A phenylalanine lay exposed on a strand of the target, with a valine and a methionine nearby and serines and charged residues around them. That ring is our landmark today. It belongs to a DUF1292 domain-containing protein from Paenibacillaceae, and the binder set against it was a nanobody of 117 residues. Everything I say about structures and effects on binding was computed by a structure prediction model, not measured at the bench.

Here is the sequence of the target: MILLVEILEASMVYSKEDGHVGKVAFAVENHKQPYEIMLFSKKGKEWSYSLNFLNEPGGEEDIEAVEELLEDDDIYDQLIEAAKSKLQKEA

And here is the nanobody at the start: QLQLVESGGGLVQAGGSLRLSCTASGSTYMMGWFRQGPGKEREFVAVIIVSDGDTYYVDSVKGRFTISRDNAKNTLYLQMNSLKSEDTAVYYCAAAPSEKDPGLRYWGKGTRVTVSS

Co-folded model of the target and the binder:
């Protein structure tokens, strides 16, 4: 079976004012460039995200394809859990 | 197709303030600001969830920048105070049009902010 995503880097910061802000750099199989997802949640239960290319701009079709992959709860949760595993609280 | 138009960029001295605006041509679920400094990759600055007003910021701007939105004008703002030279960047407005498609995939052309010492 094909591994669809590969986590390259992950981080997360929590503060009382902002809640959780996560960042995951990842590669998608058969895509030319890696991506960056920002993850947002006040309480860590419901998450919103922004998706961009990590380095160089690419086609809108590639972003749309990854957005469709993220509709798969297993893939979406994998990215969220990668960021949560790196959680650092604001000092 | 959602269109975003930024304005308000310019040259400002360190310690100064500037307000950026972004008007959206249609409804939005989430809007935000990103920036790309010289020789750097694009970075997250701030985002607001339109329905409940929740906001999120990158650590480096906390206490200095405020994101807000005027729902009647469909306009996003970024109030930038206590500006530093490292805030120099092209600032981009981004939006997600609906809760069912929550990625910030629509982007403006950007507005340049230069902070001089």
């Amino acid at each position: 079976m094909i591994l669809l995503v590969e986590i390259l880097e992950a981080s997360m910061v929590y503060s009382k004012e902002d809640g959780h802000v996560g960042k995951v750099a990842f590669a998608v199989e058969n895509h030319k460039q890696p991506y960056e997802i920002m993850l947002f949640s006040k309480k860590g239960k419901e998450w919103s995200y922004s998706l961009n290319f990590l380095n160089e701009p690419g086609g809108e079709e590639d972003i749309e394809a990854v957005e469709e992959l993220l509709e798969d709860d297993d893939i979406y949760d994998q990215l969220i859990e990668a960021a949560k595993s790196k959680l650092q609280k604001e000092a | 197709q959602l269109q975003l138009v930024e304005s308000g960029g310019g040259l400002v001295q360190a310690g100064g303030s500037l307000r950026l605006s972004c008007t959206a041509s249609g409804s939005t679920y989430m809007m935000g600001w990103f920036r790309q400094g010289p020789g750097k990759e694009r970075e997250f600055v701030a985002v607001i969830i339109v329905s409940d007003g929740d906001t999120y910021y990158v650590d480096s701007v906390k206490g200095r920048f405020t994101i807000s939105r005027d729902n009647a004008k469909n306009t996003l703002y970024l109030q930038m105070n206590s500006l530093k030279s490292e805030d120099t960047a092209v600032y981009y407005c981004a939006a997600a049009p609906s809760e069912k498609d929550p990625g910030l995939r629509y982007w403006g052309k950007g507005t340049r902010v230069t902070v001089s010492s």

I number residues sequentially along each chain, without an antibody numbering scheme. Our landmark was the target's Phe40, and in the starting model the binder's Phe44, Val47 and Tyr56 all rested against it. Further along, the binder loop carrying Pro102 and Leu104 lay over the target strand at Tyr49 and Ser50, while the binder's Arg105 reached Glu67 on a target helix. A script chose the mutations, and each candidate was built on the best design so far and compared with it. I call that design the baseline.

The first candidate, Val47Ile, scored below the baseline. The binder's valine had sat against the target's Phe40, and with isoleucine the nanobody could no longer be placed with confidence. Isoleucine is similar in chemistry but one carbon larger, so there may have been little spare room beside the ring.

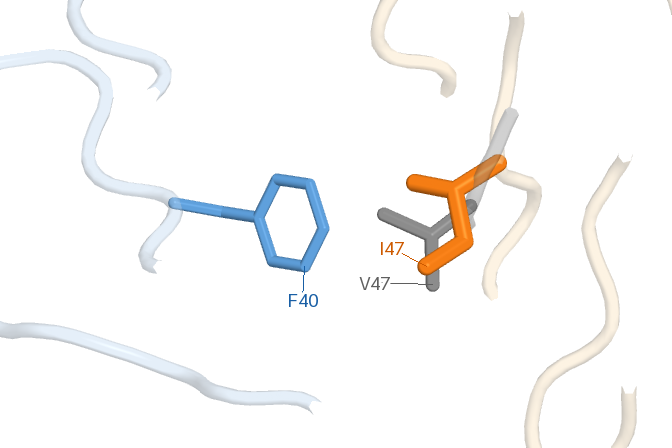
Val47Ile beside the target's Phe40, with the old side chain in gray, the new one in orange and target residues in blue. Here and below, any dashes link polar atoms that lie close in one sampled model; the discussion ignores those that don't recur across predictions.

Pro97Ala scored about level with the baseline. Neither proline nor alanine made a lasting contact with the target from this position. Replacing a proline can loosen a loop, but any such effect went unnoticed here, and the mutation was not kept.

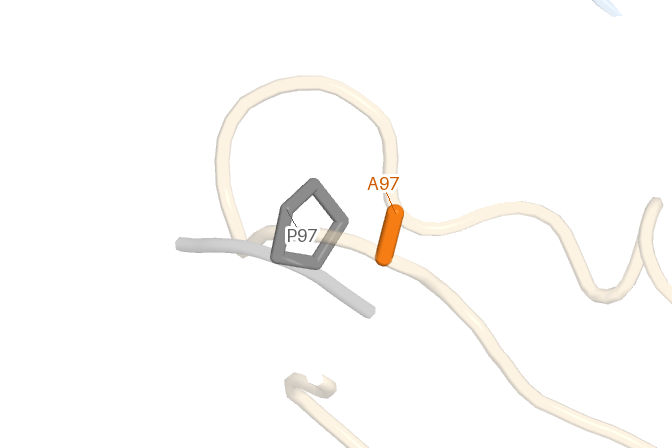
Pro97Ala in the binder, with no target residue near enough to be drawn.

Next came Asp54Glu/Tyr56Glu, which scored far below the baseline. The binder's Asp54 had leaned on the target's Lys42. Tyr56 had covered the target's Asp18, Val21, Phe40, Ser41 and Lys42, and had hydrogen-bonded to the backbone of that lysine. The double mutant had no reliable docking arrangement. Putting a carboxylate near both a hydrophobic patch and Asp18 was plausibly costly, though this candidate could not divide the blame between its mutations.

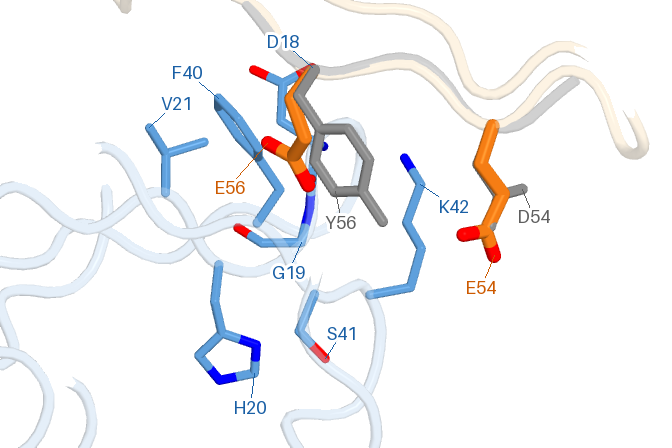
Asp54Glu/Tyr56Glu laid onto the earlier design's pose, near target residues including Asp18, Val21, Phe40 and Lys42.

With Arg105Trp, the design scored much the same as the baseline. Arginine had formed a salt bridge with the target's Glu67, whereas tryptophan lay against the target's Ser50. Elsewhere, the binder's Met30 picked up the target's Phe40, while its Glu41 and Leu104 let go of the target's Asn55 and Ser50, respectively. Gains and losses may have cancelled, and arginine stayed.

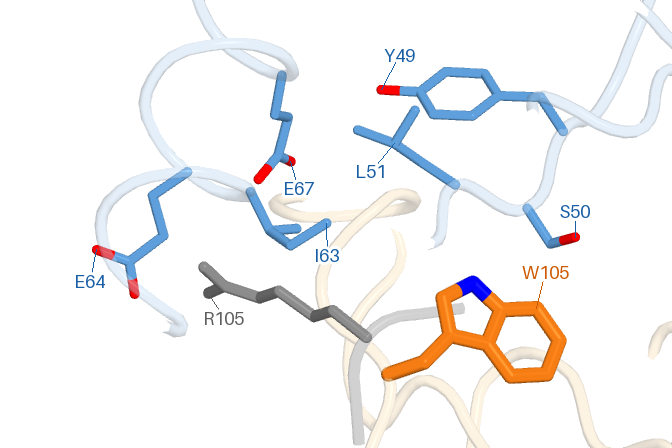
Arg105Trp with the target's Tyr49, Ser50, Leu51, Ile63, Glu64 and Glu67.

Tyr56Gln scored far below the baseline. The tyrosine's broad contact around the target's Val21 and Phe40 gave way to a complex that could not be modelled confidently. Glutamine can form hydrogen bonds and carries no charge, so the likelier problem was the loss of nonpolar surface.

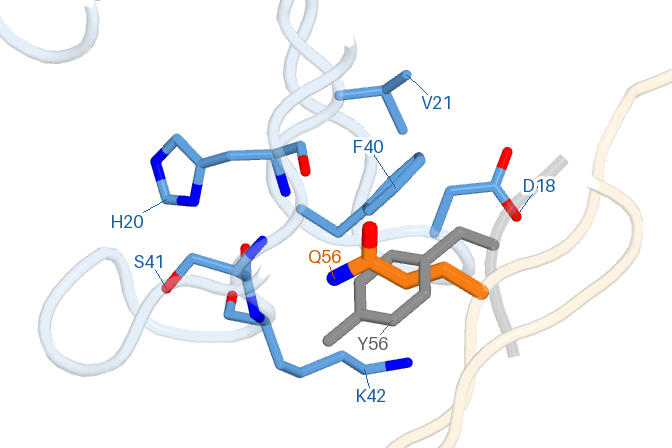
Tyr56Gln facing the target's Asp18, His20, Val21, Phe40, Ser41 and Lys42.

The pair Val47Thr/Asp101Thr scored below the baseline. The first mutation put a hydroxyl where the binder's valine had met the target's Phe40, and the second removed a negative charge from near the target's Glu67. No dependable pose emerged. A polar group against the ring might have outweighed any relief from charge repulsion, but neither mutation was tested alone.

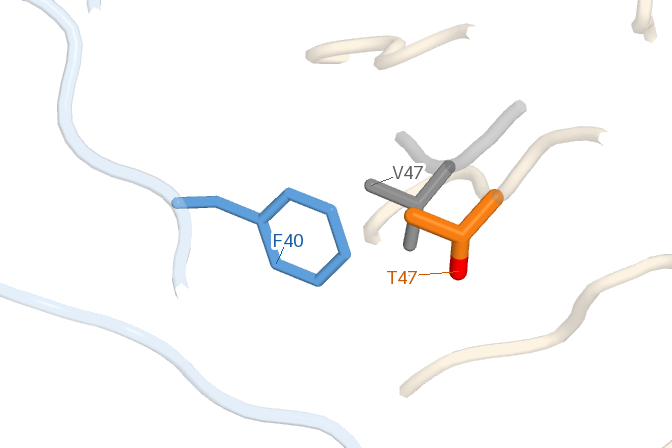
The Val47Thr mutation next to the target's Phe40.

Tyr56Val scored about even with the baseline. Valine still touched the target's Asp18 and Phe40, although it lacked the tyrosine's wider reach and its hydrogen bond. The binder's Thr55 also lost its backbone hydrogen bond to the target's Lys42, and its Lys62 stopped resting on the target's Asp18. Set beside glutamine, this suggested that hydrophobic character mattered more at position 56 than size or hydrogen bonding. The baseline kept its tyrosine.

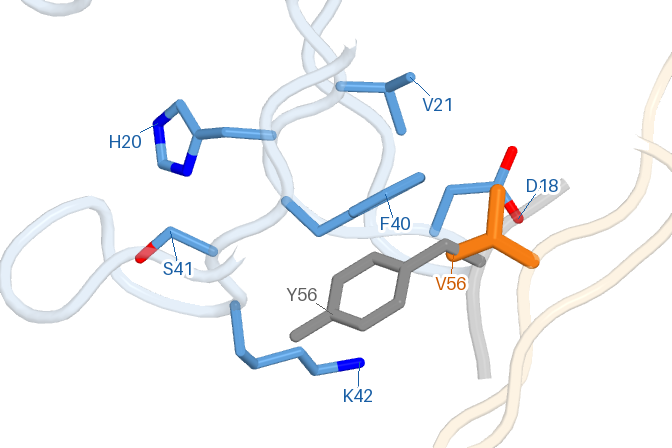
Tyr56Val among target residues including Asp18, Val21, Phe40 and Lys42.

Asp54Ser came next and scored below the baseline. Aspartate had lain against the target's Lys42, and with serine the binder's placement became uncertain. A negative side chain may have suited the neighbourhood of that lysine, although the starting model showed no salt bridge between them.

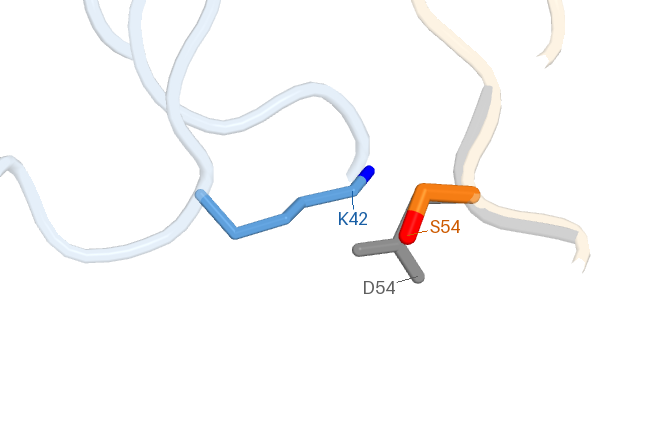
Asp54Ser laid onto the earlier design's pose, beside the target's Lys42.

The candidate carrying Tyr56Asn scored far below the baseline. Where tyrosine had spread across the target from Asp18 to Lys42, asparagine yielded no trustworthy arrangement. Asparagine is close to valine in size, and valine had been tolerated, so polarity again looked like the trouble beside the target's Phe40.

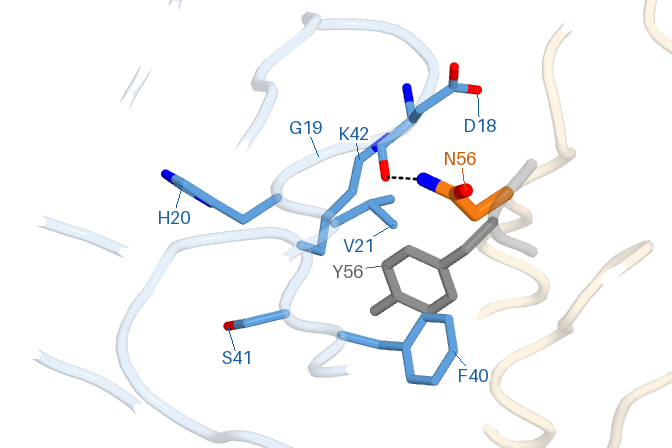
Tyr56Asn with the target's Asp18 through Val21 and Phe40 through Lys42.

Thr55Arg/Tyr56Phe scored on a par with the baseline. Arginine kept the hydrogen bond from position 55 to the target's Lys42, as one might expect of a bond made through the binder's backbone. Phenylalanine stayed on the target's Val21, Phe40, Ser41 and Lys42, giving up the Asp18 contact and the tyrosine's hydrogen bond. The hydroxyl therefore seemed dispensable, at least in this pairing. The candidate was not adopted.

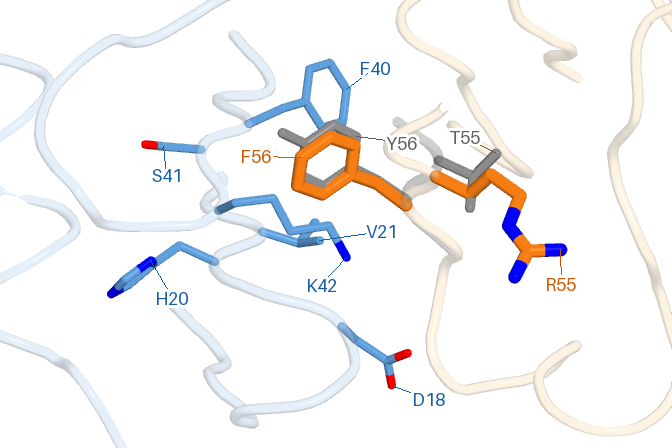
Thr55Arg/Tyr56Phe near the target's Asp18, His20, Val21, Phe40, Ser41 and Lys42.

Thr55Arg/Leu104Asn scored above the baseline. Position 55 again held its backbone hydrogen bond to the target's Lys42. At position 104, leucine had simply rested on the target's Ser50. Asparagine hydrogen-bonded to the target's Ser50 and Asn52, lay against Asn52, and made a backbone-to-backbone hydrogen bond with Leu51, the kind that joins neighbouring strands.

The surroundings adjusted too. The binder's Gly103 gained a backbone hydrogen bond to the target's Glu67, its Phe34 met Asn52, and its Met30 moved from Ser48 to Ser50. The binder's Glu41 and Arg105 stopped packing against the target's Asn55 and Glu67, respectively. The new bonds along the strand offered the likeliest explanation, but the mutations arrived together, and both went into the new baseline.

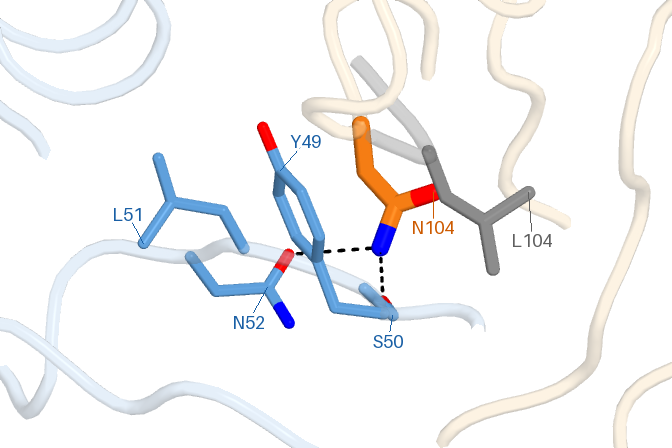
The Leu104Asn mutation along the target's Tyr49, Ser50, Leu51 and Asn52.

On that background, Asp54Tyr scored below the baseline. Tyrosine left the target's Lys42 for Asp18 and Phe40, hydrogen-bonding to the backbone of Asp18, and the nanobody shifted. The binder's Arg55 lost its bond to Lys42, and its Tyr56 came away from Ser41 and Lys42. The binder's Tyr29 gained a hydrogen bond to the target's Ser48, while its Glu41 touched the target's Asn55 but approached the like-charged Glu56. The new contacts apparently did not repay the loss of those around Lys42, so aspartate remained.

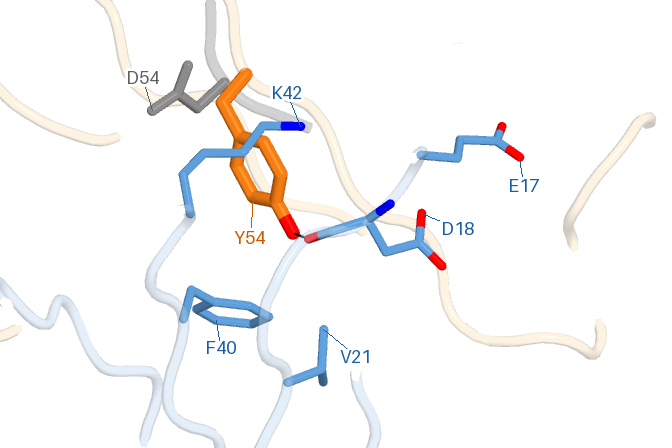
Asp54Tyr with the target's Glu17, Asp18, Val21, Phe40 and Lys42.

Gly103Val scored far above the baseline. Glycine had offered only a backbone hydrogen bond to the target's Glu67. Valine put a side chain against Leu51 on the target's strand and against Ile63 and Glu67 on its helix. The binder's neighbouring Pro102 also gained a backbone-to-backbone hydrogen bond with Leu51, although its Met30 and Phe34 lost touch with the target's Ser50 and Asn52. Valine probably filled a hydrophobic space between strand and helix, and it may also have steadied the loop in an extended shape. This single mutation was carried forward.

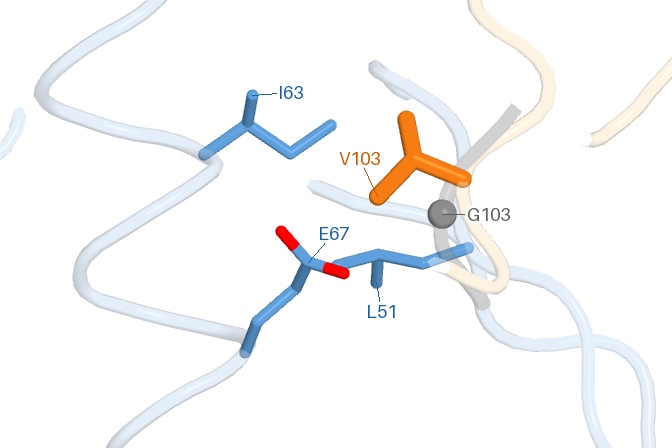
Gly103Val beside the target's Leu51, Ile63 and Glu67.

With Val47Leu, the candidate scored far below the baseline. Valine's contact with the target's Phe40 was replaced by a complex too uncertain to interpret. Leucine, like isoleucine, is hydrophobic but larger than valine, and it also branches further from the backbone. Together they suggested that this position needed a particular size and shape as well as a nonpolar surface.

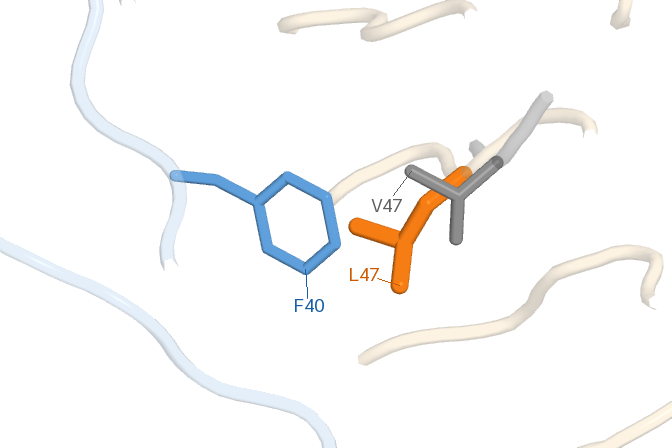
Val47Leu next to the target's Phe40.

Asn104Trp scored above the baseline and took its place. Tryptophan preserved the hydrogen bond to the target's Ser50 and the backbone pairing with Leu51. It gave up the hydrogen bond to Asn52, but lay across both Ser50 and Asn52. The binder's Met30 returned to Ser50, while its Arg42 lost a hydrogen bond to the backbone of the target's Phe53 and its Phe44 left the target's Val21. An indole combines a broad face with a hydrogen-bond donor, which may have suited this stretch of small polar side chains.

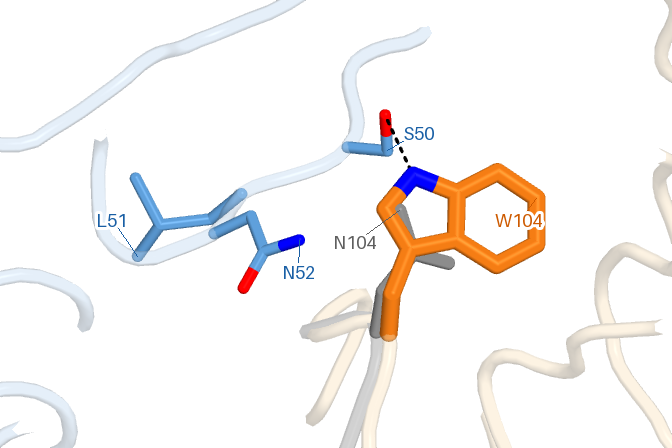
Asn104Trp over the target's Ser50, Leu51 and Asn52.

Trp104Leu, which restored the starting residue, scored far below the baseline. Leucine still touched the target's Ser50, but the hydrogen bond to it, the Asn52 contact and the backbone pairing with Leu51 all disappeared. The binder's Pro102 lost its own bond to Leu51, and its Met30 left the target's Phe40. Even with Val103 present, the loop's pairing with the strand seemed to depend on the side chain at 104.

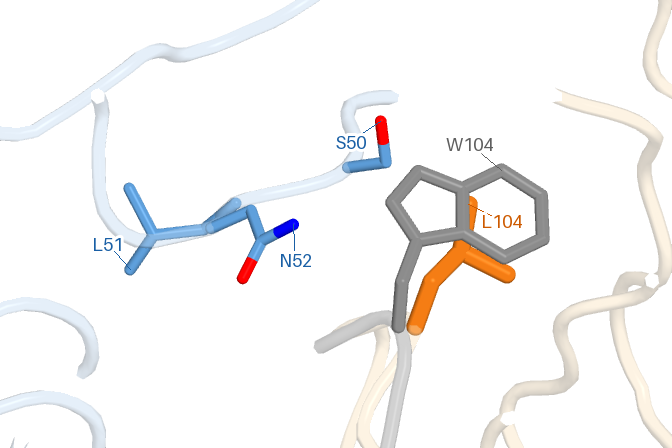
Trp104Leu with the target's Ser50, Leu51 and Asn52.

Arg55Thr/Trp104Leu also scored far below the baseline. Threonine kept the backbone hydrogen bond to the target's Lys42, while leucine again held only Ser50, with the same losses at the binder's Pro102 and Met30. The binder's Tyr29 regained its hydrogen bond to the target's Ser48 and its Phe44 returned to Val21, without rescuing the candidate. Since Trp104Leu alone had caused a large drop, this result said little about position 55.

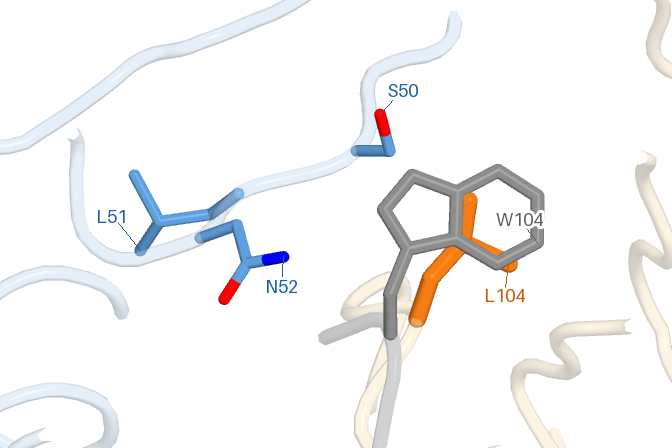
The Trp104Leu mutation of this pair, beside the target's Ser50, Leu51 and Asn52.

The best design overall was therefore Thr55Arg/Gly103Val/Leu104Trp, written relative to the start. It scored far above the starting nanobody, and its interface was predicted with confidence.

Here is its sequence: QLQLVESGGGLVQAGGSLRLSCTASGSTYMMGWFRQGPGKEREFVAVIIVSDGDRYYVDSVKGRFTISRDNAKNTLYLQMNSLKSEDTAVYYCAAAPSEKDPVWRYWGKGTRVTVSS

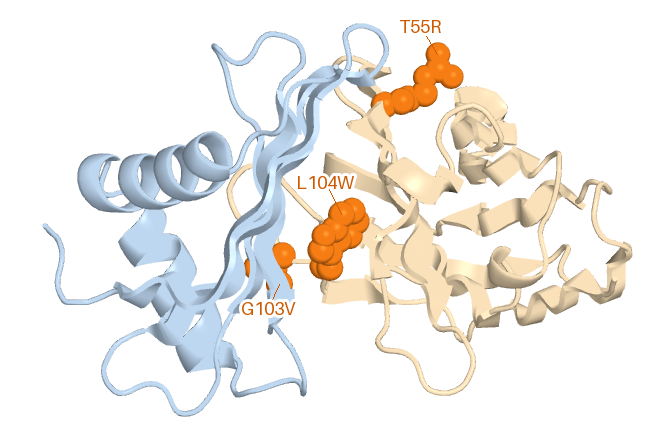
The whole final complex, with the target in pale blue, the binder in pale orange and the side chains that differ from the start as orange spheres.

So what did this target want from a binder? The predictions favored a loop that paired its backbone with the target's Leu51, through binder positions 102 and 104. At 103 they favored valine, a compact hydrophobic side chain reaching the target's Leu51 and Ile63. At 104 they favored a side chain able to hydrogen-bond to the target's Ser50 and cover Asn52, with tryptophan ahead of asparagine and well ahead of leucine. The binder's Arg105 ended with salt bridges to the target's Glu60 and Glu67, though tryptophan had done about as well there earlier.

Around the target's Phe40, which the binder's Met30 and Phe44 also touched, the predictions favored valine at binder position 47 and a largely nonpolar side chain at 56, where tyrosine, valine and, in a double mutant, phenylalanine all served. They also favored keeping Asp54 beside the target's Lys42, while position 55 bonded through its backbone and showed no clear side-chain preference. The things to avoid, by these predictions, were extra bulk at 47, serine or tyrosine at 54, leucine at 104, and a polar amide, or probably an acid, at 56.